User: The target is a bacterial TetR family transcriptional regulator.

Target sequence: MLAIMASSRVRQAHGNETRELIVATAERLFAEQGVAAVSNRQVSEAAGQANNFAVGYHFGTKADLVLAVVRRHAPAIERRRAEMLASIKGASDLRDWIGCLVRPLTEHLASLGSPSWYARFIAQATTDPAFRRIVIDETVASTSMQETIEGLIRLMPVLPEEVRAERGDMSRQLIVHMCAERERALQAGTATPRATWEAAAVGLVDALVGLWRAPFTPTR

Starting nanobody binder, numbered sequentially: EVQLQESGGGLVQAGGSLRLSCAASGSTYRILESGWYRQAPGKQREVVAVIRIDGRTYYVDSVKGRFTISRDNAKNTVYLQMNSLKPEDTAVYYCNVLLGLFYPLSEWGKGTLVTVSS

Predicted complex (target, then binder):
Amino acid sequence: MLAIMASSRVRQAHGNETRELIVATAERLFAEQGVAAVSNRQVSEAAGQANNFAVGYHFGTKADLVLAVVRRHAPAIERRRAEMLASIKGASDLRDWIGCLVRPLTEHLASLGSPSWYARFIAQATTDPAFRRIVIDETVASTSMQETIEGLIRLMPVLPEEVRAERGDMSRQLIVHMCAERERALQAGTATPRATWEAAAVGLVDALVGLWRAPFTPTR
Amino acid sequence: EVQLQESGGGLVQAGGSLRLSCAASGSTYRILESGWYRQAPGKQREVVAVIRIDGRTYYVDSVKGRFTISRDNAKNTVYLQMNSLKPEDTAVYYCNVLLGLFYPLSEWGKGTLVTVSS
Repeated sequence: MLAIMASSRVRQAHGNETRELIVATAERLFAEQGVAAVSNRQVSEAAGQANNFAVGYHFGTKADLVLAVVRRHAPAIERRRAEMLASIKGASDLRDWIGCLVRPLTEHLASLGSPSWYARFIAQATTDPAFRRIVIDETVASTSMQETIEGLIRLMPVLPEEVRAERGDMSRQLIVHMCAERERALQAGTATPRATWEAAAVGLVDALVGLWRAPFTPTR
Repeated sequence: EVQLQESGGGLVQAGGSLRLSCAASGSTYRILESGWYRQAPGKQREVVAVIRIDGRTYYVDSVKGRFTISRDNAKNTVYLQMNSLKPEDTAVYYCNVLLGLFYPLSEWGKGTLVTVSS
């Protein structure tokens, strides 16, 4: 009995290690090459798997693998967001709520050190129409993200539909691509506008507050 | 994917009333904002009334005091009570719902015709 149970735990530990290696490899390749350019076979090969079908066996489709990369990081990011929401409880300052949007991500990216690939992975996956919807849906489905979005809506002016759609898209693209560019520069050892992830987050929050408060030109 | 079903349009005499309904089904997201828009022939679609998740409302000036937007969260339905109707209110009325902010997810109804005769 005990020997059988110990053997099962060892096999599960090896299976978990294989899954983690595949996901980490996928994250890097997707970040470097884009999601469309990388096949499940290429991920299996780069992860050192003798079986070219290892990704299908462990995960299923490429979409399932993309989601597995998101889920590798999302719990830590969402935990941080929930903590920040608790600390700002009922705040009426737009800046505090935009901070809950931005800082959980930038703090997580800071904790990864360099090199890291997650910021570029998100940029690649959300730019690709085939994966954009499922990645964004996974990241915004959490209770903490929904609470953040509701808080932001309460503090924004009522905007025409097309203006608020545009500003929402601008906000997402600004966060994602500025983080991806900083991640790339850090890995390359090239100059960055801000010395730290914290300073970069300050700048992002400032710009986003301005974006959402900006006037708009009415449609004629 | 969200489906919007509009109802309540029709022909009415000036000074009369209509109540438009827009029932939303199939959404896994909370509706952040619901609105009524209208398009008269040859004109651009314009906002009529908006209600946000927190209950705040907005009305275009030409309908203030005559129209009331309201929401039944249990039924995922938004209403537009249209009183003291005028011929210039004649238009196709569209429902719109906002489901996401940062990847803009919104859905439009097919529209319901309101005709106000003098």

Every gain, loss or lack of change described here is a computed estimate, as are the structures; none is measured.

The first mutant gives the binder serine in place of Tyr29, phenylalanine in place of Leu98 and histidine in place of Ser106. How does it compare?

Advisor: It ranks far lower and has no reliable pose, so the starting design remains the baseline. There, Leu98 rests against target Arg164, Ser106 hydrogen-bonds to target Glu161, and Tyr29 only grazes the surface. The new rings may crowd those sites.

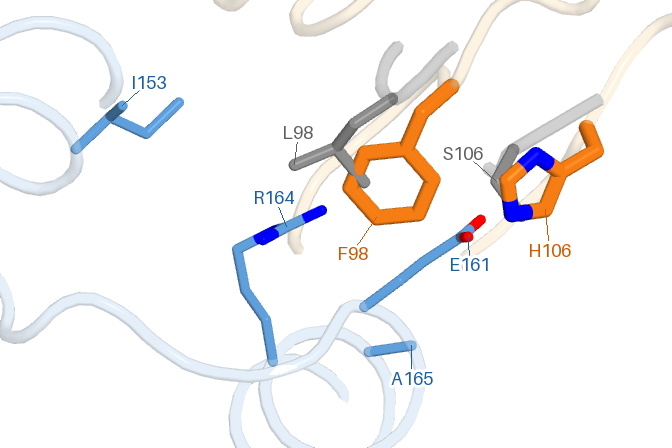
Phe98 and His106 near target Glu161 and Arg164, with old side chains gray, new ones orange and target residues blue. Each close-up shows one of several predicted models, with close polar atoms joined by dashes; the text counts only contacts that most of the models share.

User: What about glutamate in place of Arg30, proline in place of Arg52 and tyrosine in place of Phe102?

Advisor: This is much less likely to bind, by the model, and cannot be placed with confidence. In the baseline, Arg30 pairs with target Glu150, Arg52 hydrogen-bonds to the target's backbone, and Phe102 lies against hydrophobic residues. Charge reversal, lost hydrogen bonds or the added hydroxyl could each contribute.

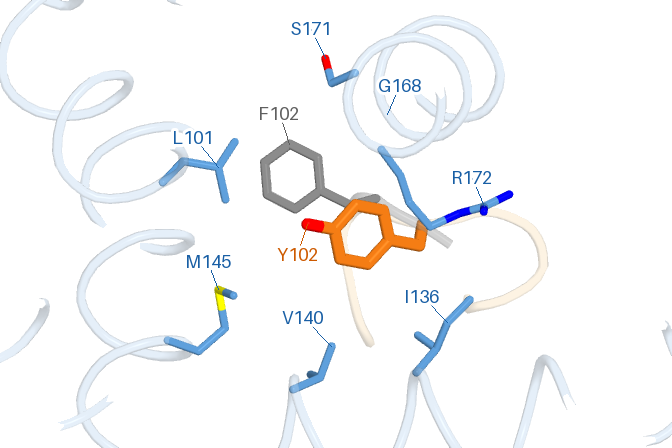
Tyrosine in place of Phe102, near target Leu101 and Arg172.

User: And valine in place of Asp54, leucine in place of Phe102 and isoleucine in place of Leu105?

Advisor: The modelled interaction gets much stronger, making this the baseline. Val54 keeps aspartate's contact with target Arg154 and adds Glu150, perhaps because an uncharged group suits that acidic neighbor. Leu102 touches less than phenylalanine but retains target Leu101, Ile149 and a backbone hydrogen bond to Arg172. Ile105 makes no lasting contact. These shifts do not fully explain so large a gain.

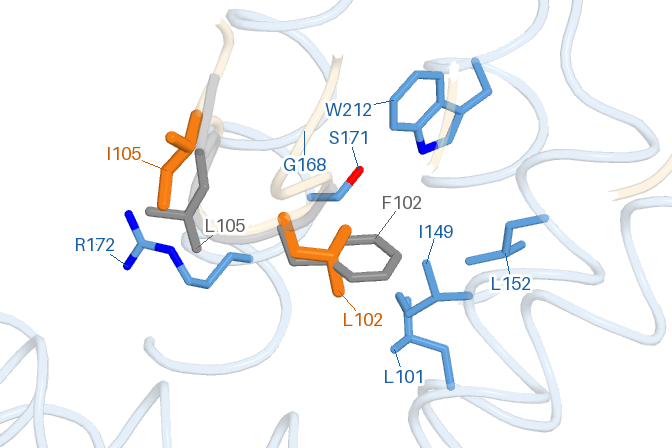
Leu102 and Ile105, with target Leu101, Ile149 and Arg172.

User: Next is threonine in place of Arg52, with phenylalanine in place of the binder's Leu101.

Advisor: That pair is predicted to bind better and is carried forward. Thr52 gives up arginine's hydrogen bonds to the target backbone but still touches Ile153 and Val158. Like leucine, Phe101 sits among target Ile149, Leu152, Met156 and Trp212, and it now reaches Arg164. The ring may fill this hydrophobic pocket better, though neither mutation is tested alone.

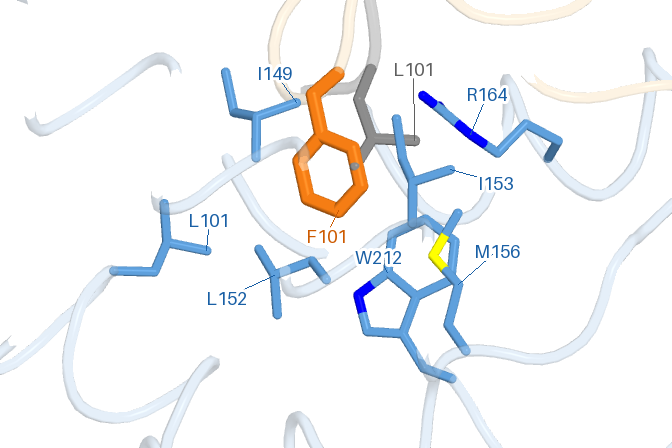
Phenylalanine in place of binder Leu101, among target Ile149, Leu152, Met156 and Trp212.

User: What happens with isoleucine in place of Thr28, aspartate in place of Glu33 and glutamate in place of Ile105?

Advisor: The mutant ranks higher and becomes the baseline. Position 28 stays clear of the target, and Asp33 preserves the salt bridge to target Arg164. Glu105 forms a new one with target Arg133, which isoleucine only brushed. That pairing plausibly helps, although binder Tyr29 loses its hydrogen bonds to target Arg133 and Asp137.

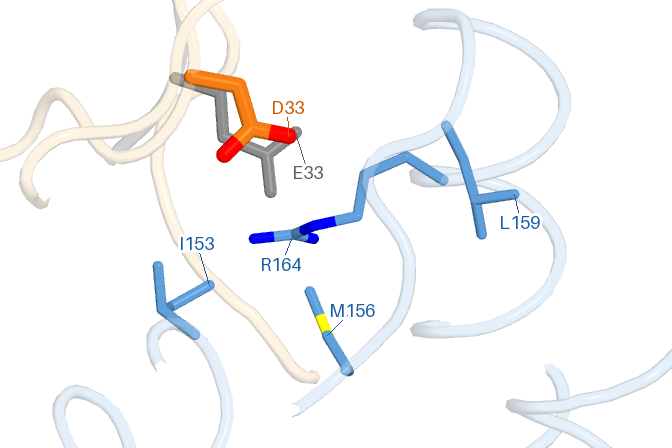
Aspartate in place of Glu33, beside target Arg164.

User: How about valine in place of Tyr58 and tryptophan in place of both Gly100 and Pro104?

Advisor: It is far inferior by the score, with no dependable pose. Baseline Tyr58 covers target Val158 and Phe216, while Gly100 skims Arg164 and Pro104 meets Ala165. Bulky tryptophans could obstruct that close approach or reshape the CDR3 loop.

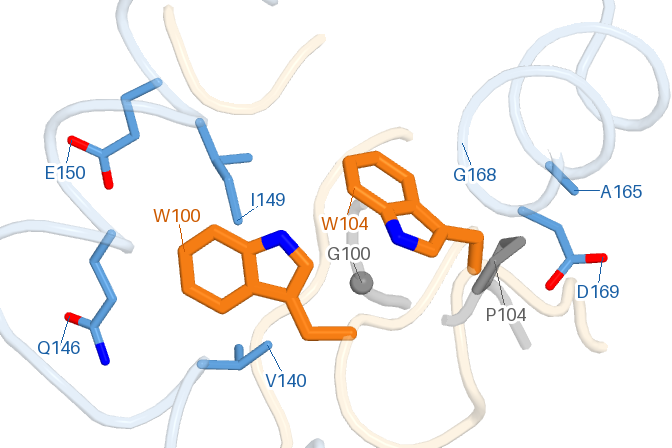
Trp100 and Trp104, with target Ile149, Ala165 and Asp169.

User: And leucine in place of Asp33, isoleucine in place of Val50 and glycine in place of Thr52?

Advisor: Predicted binding is much worse, and no convincing complex emerges. Leucine cannot reproduce Asp33's salt bridge with target Arg164. Val50 and Thr52 both touch target Val158 in the baseline, so enlarging one and stripping the other may also spoil the fit.

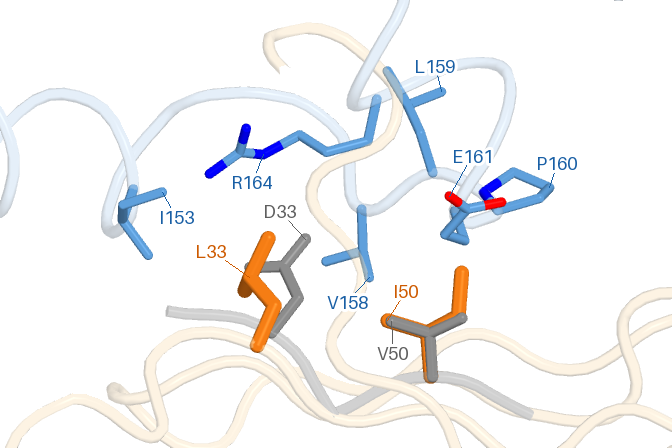
Leu33 and Ile50 overlaid on the earlier design's pose, near target Val158 and Arg164.

User: Suppose the binder has phenylalanine in place of Leu32, leucine in place of Phe101 and aspartate in place of Pro104.

Advisor: It ranks far below the baseline. Leu101 retains only Ile149 from the target's pocket, Phe32 moves from Ile149 to Ile153, and Asp104 loses proline's contact with Ala165. Leucine occupied this pocket in earlier designs, so the accompanying mutations may be helping to dislodge it.

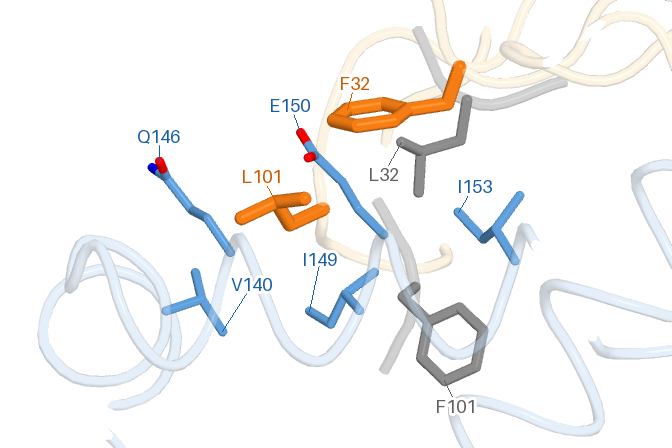
Leu101 and Phe32 near target Ile149 and Ile153, with the old binder overlaid on the new pose.

User: What of tyrosine in place of Arg30 and isoleucine in place of Tyr103?

Advisor: The modelled interaction weakens sharply. Tyr30 removes a positive charge near target Arg133 but only skims Gln146. Ile103 keeps target Arg132, Ile136 and Arg172 while losing Thr126, suggesting that tyrosine's reach matters.

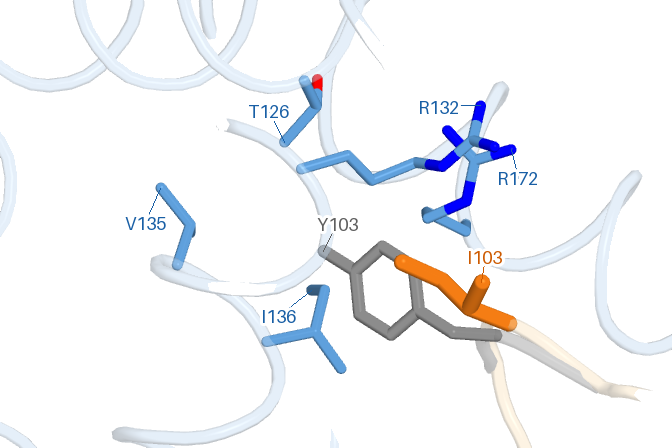
Isoleucine in place of Tyr103, among target Thr126, Arg132, Ile136 and Arg172.

User: Now glutamine in place of Asp33, aspartate in place of Val54 and methionine in place of Arg56?

Advisor: By the model, this is less likely to bind. Gln33 trades the salt bridge with target Arg164 for a hydrogen bond to Leu159's backbone, and Asp54 touches Arg154 instead of Ile153. Met56 still meets target Val158 but cannot supply arginine's hydrogen bonds to the backbone of Ile153, Arg154 and Met156. Losing these polar anchors probably contributes.

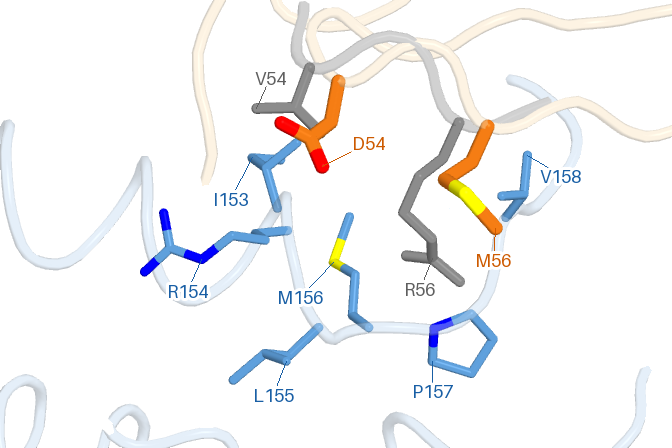
Met56 and Asp54 beside target Ile153, Arg154, Met156 and Val158.

User: What follows from tryptophan in place of Leu32, arginine in place of Phe101 and valine in place of Leu102?

Advisor: The mutant is predicted to bind far worse, and its pose shifts. Arg101 leaves the pocket, making a backbone hydrogen bond to target Gln146. Val102 moves from around target Arg172 to Asp137 and Ala141, and Trp32 from Ile149 to Glu150 and Ile153. The cost of burying a charge could explain the displacement.

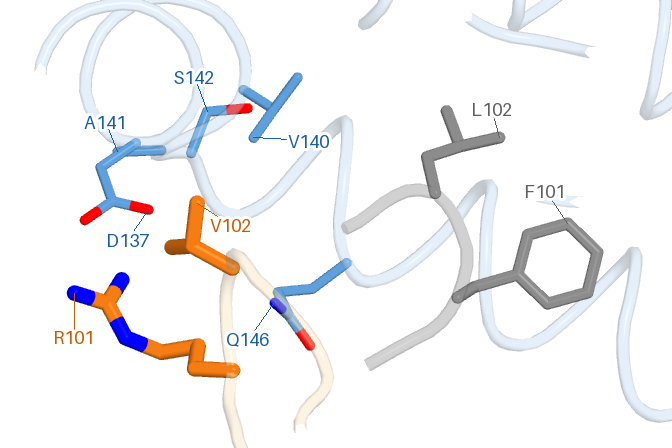
Arg101 and Val102 near target Asp137, Ala141 and Gln146, with the old binder overlaid on the new pose.

User: Consider valine in place of Tyr58, methionine in place of Tyr103 and lysine in place of Ser106.

Advisor: This combination ranks much lower. Val58 loses target Val158 and Phe216, apparently too short to reach them. Met103 gains target Arg133 but lets go of Thr126 and Arg172, and Lys106 touches Glu161 without serine's hydrogen bond.

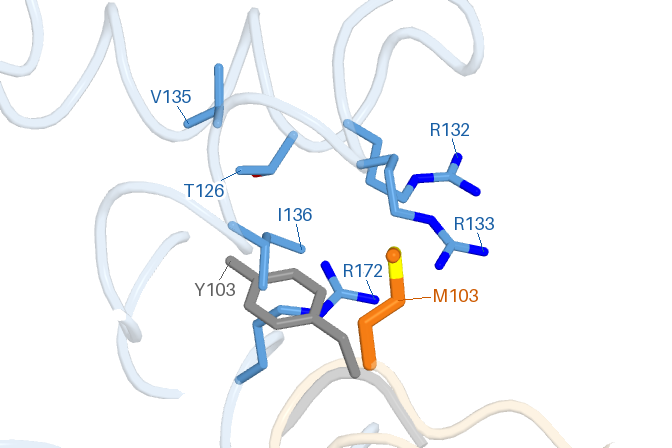
Methionine in place of Tyr103, near target Arg132, Arg133 and Ile136.

User: And serine in place of both Thr52 and Tyr103, with threonine in place of Tyr58?

Advisor: By the score it is greatly inferior. Ser52 merely grazes target Ile153, Thr58 keeps Val158 but loses Phe216, and Ser103 retains only Ile136. Each side chain shrinks, which likely leaves too little surface buried.

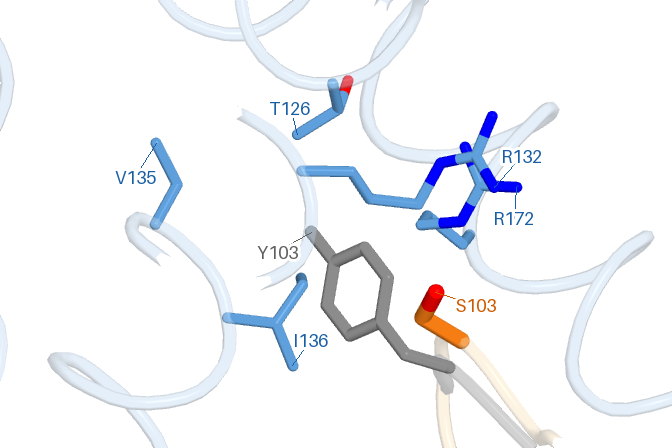
Serine in place of Tyr103, with target Thr126, Arg132, Ile136 and Arg172.

User: How do histidine in place of Asp33, phenylalanine in place of Arg56 and tryptophan in place of Leu102 fare?

Advisor: Binding becomes far less likely in the model, which finds no trustworthy pose. The mutations remove the acid facing target Arg164 and the arginine bonding to the target backbone. Tryptophan may also be too large for Leu102's space beside target Ser171 and Arg172.

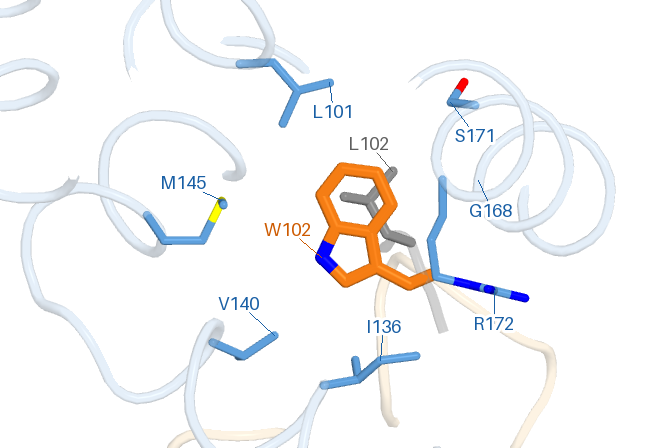
Tryptophan in place of Leu102, near target Leu101, Ser171 and Arg172.

User: What about phenylalanine in place of Tyr58 and histidine in place of Asn96?

Advisor: The pair ranks lower. Phe58 still lies against target Val158 and Phe216, and His96 meets Glu161 as asparagine does, so the contacts do not explain the decline.

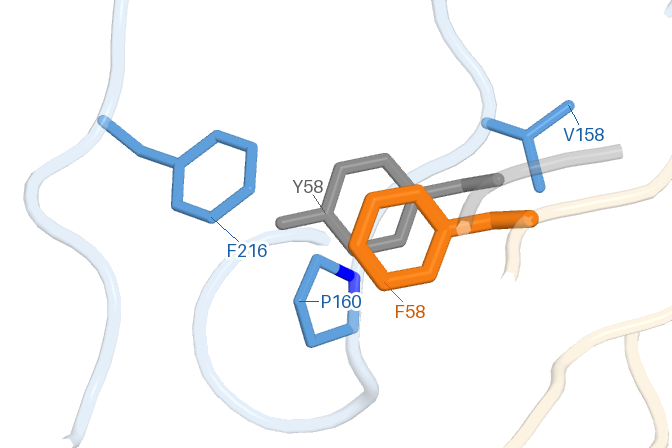
Phenylalanine in place of Tyr58, beside target Val158, Pro160 and Phe216.

User: And phenylalanine in place of Tyr58 together with glutamine in place of Phe101?

Advisor: Here the modelled interaction gets much weaker and the binder shifts. Phe58 again keeps its partners, but Gln101 abandons the pocket and just brushes target Gln146. The previous mutant also carries Phe58 and falls less, pointing to the polar glutamine as the likely main cause.

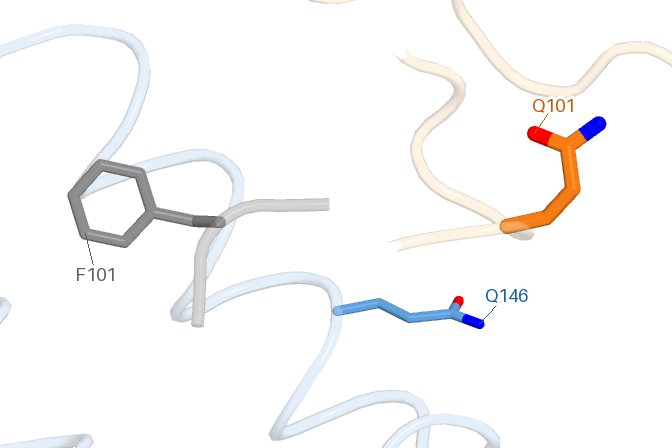
Glutamine in place of Phe101 near target Gln146, with the old binder overlaid on the new pose.

User: What comes of tyrosine in place of Arg56 and isoleucine in place of Phe101?

Advisor: It is predicted to bind much worse, and its placement is uncertain. Tyrosine is unlikely to match Arg56's bonds to the target backbone, and isoleucine, though hydrophobic, may have the wrong shape for Phe101's pocket. Their effects cannot be separated.

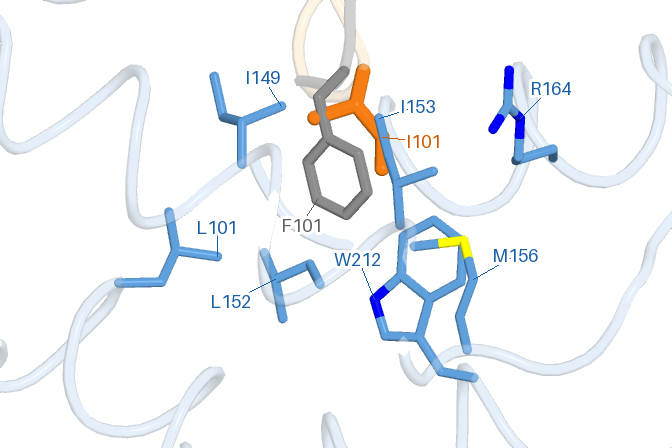
Isoleucine in place of Phe101, among target Ile149, Leu152, Met156 and Trp212.

User: And lysine in place of Arg56 with tryptophan in place of Leu98?

Advisor: This ranks far lower, leaving the baseline unchanged. Lys56 hydrogen-bonds to target Met156's backbone but loses Ile153 and Arg154, suggesting that charge alone cannot replace arginine's branched tip. Trp98 keeps target Arg164 but loses Ala165, and binder Phe101 slips away from Arg164.

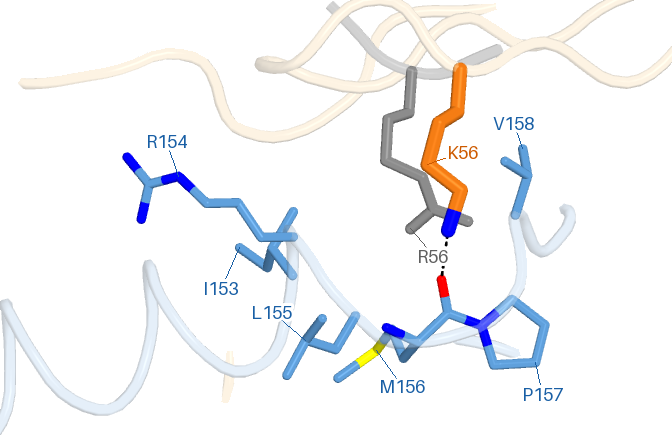
Lysine in place of Arg56, beside target Ile153, Arg154 and Met156.

User: Which design is best overall?

Advisor: The fifth mutant, carrying Ile28, Asp33, Thr52, Val54, Phe101, Leu102 and Glu105. It ranks far above the start and has a confidently predicted interface.

Final sequence: EVQLQESGGGLVQAGGSLRLSCAASGSIYRILDSGWYRQAPGKQREVVAVITIVGRTYYVDSVKGRFTISRDNAKNTVYLQMNSLKPEDTAVYYCNVLLGFLYPESEWGKGTLVTVSS

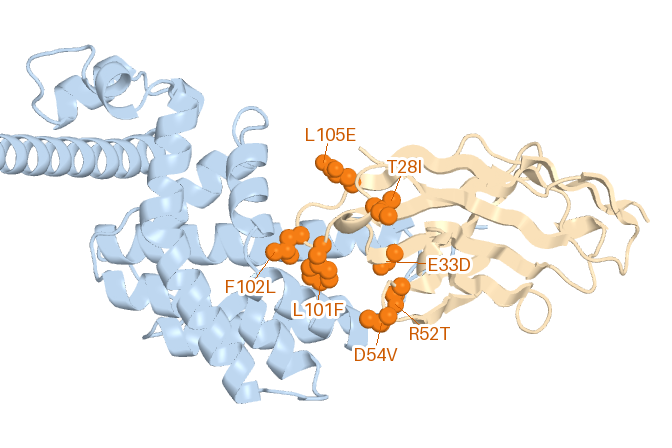
The final complex, with the target pale blue, the binder pale orange and side chains that differ from the start as orange spheres.

User: What does this target want from a binder?

Advisor: The predictions favor a hydrophobic CDR3 tip: phenylalanine at binder position 101 in the pocket of target Ile149, Leu152, Ile153, Met156 and Trp212, leucine at 102 beside target Leu101 and Arg172, and tyrosine at 103 reaching Thr126 and Ile136. In CDR2, they favor compact Thr52 and Val54 against target Ile153, and Tyr58 over Val158 and Phe216.

Polar anchors surround this core: acids at binder positions 33 and 105 for target Arg164 and Arg133, arginine at 56 for the target backbone, and serine at 106 for Glu161.

Because mutations come in groups, individual effects remain inferences. Still, the predictions favor avoiding polar or charged side chains at 101, smaller ones at 58 and 103, bulky rings at 32, 98, 100 and 104, and loss of Arg56 or the acid at 33.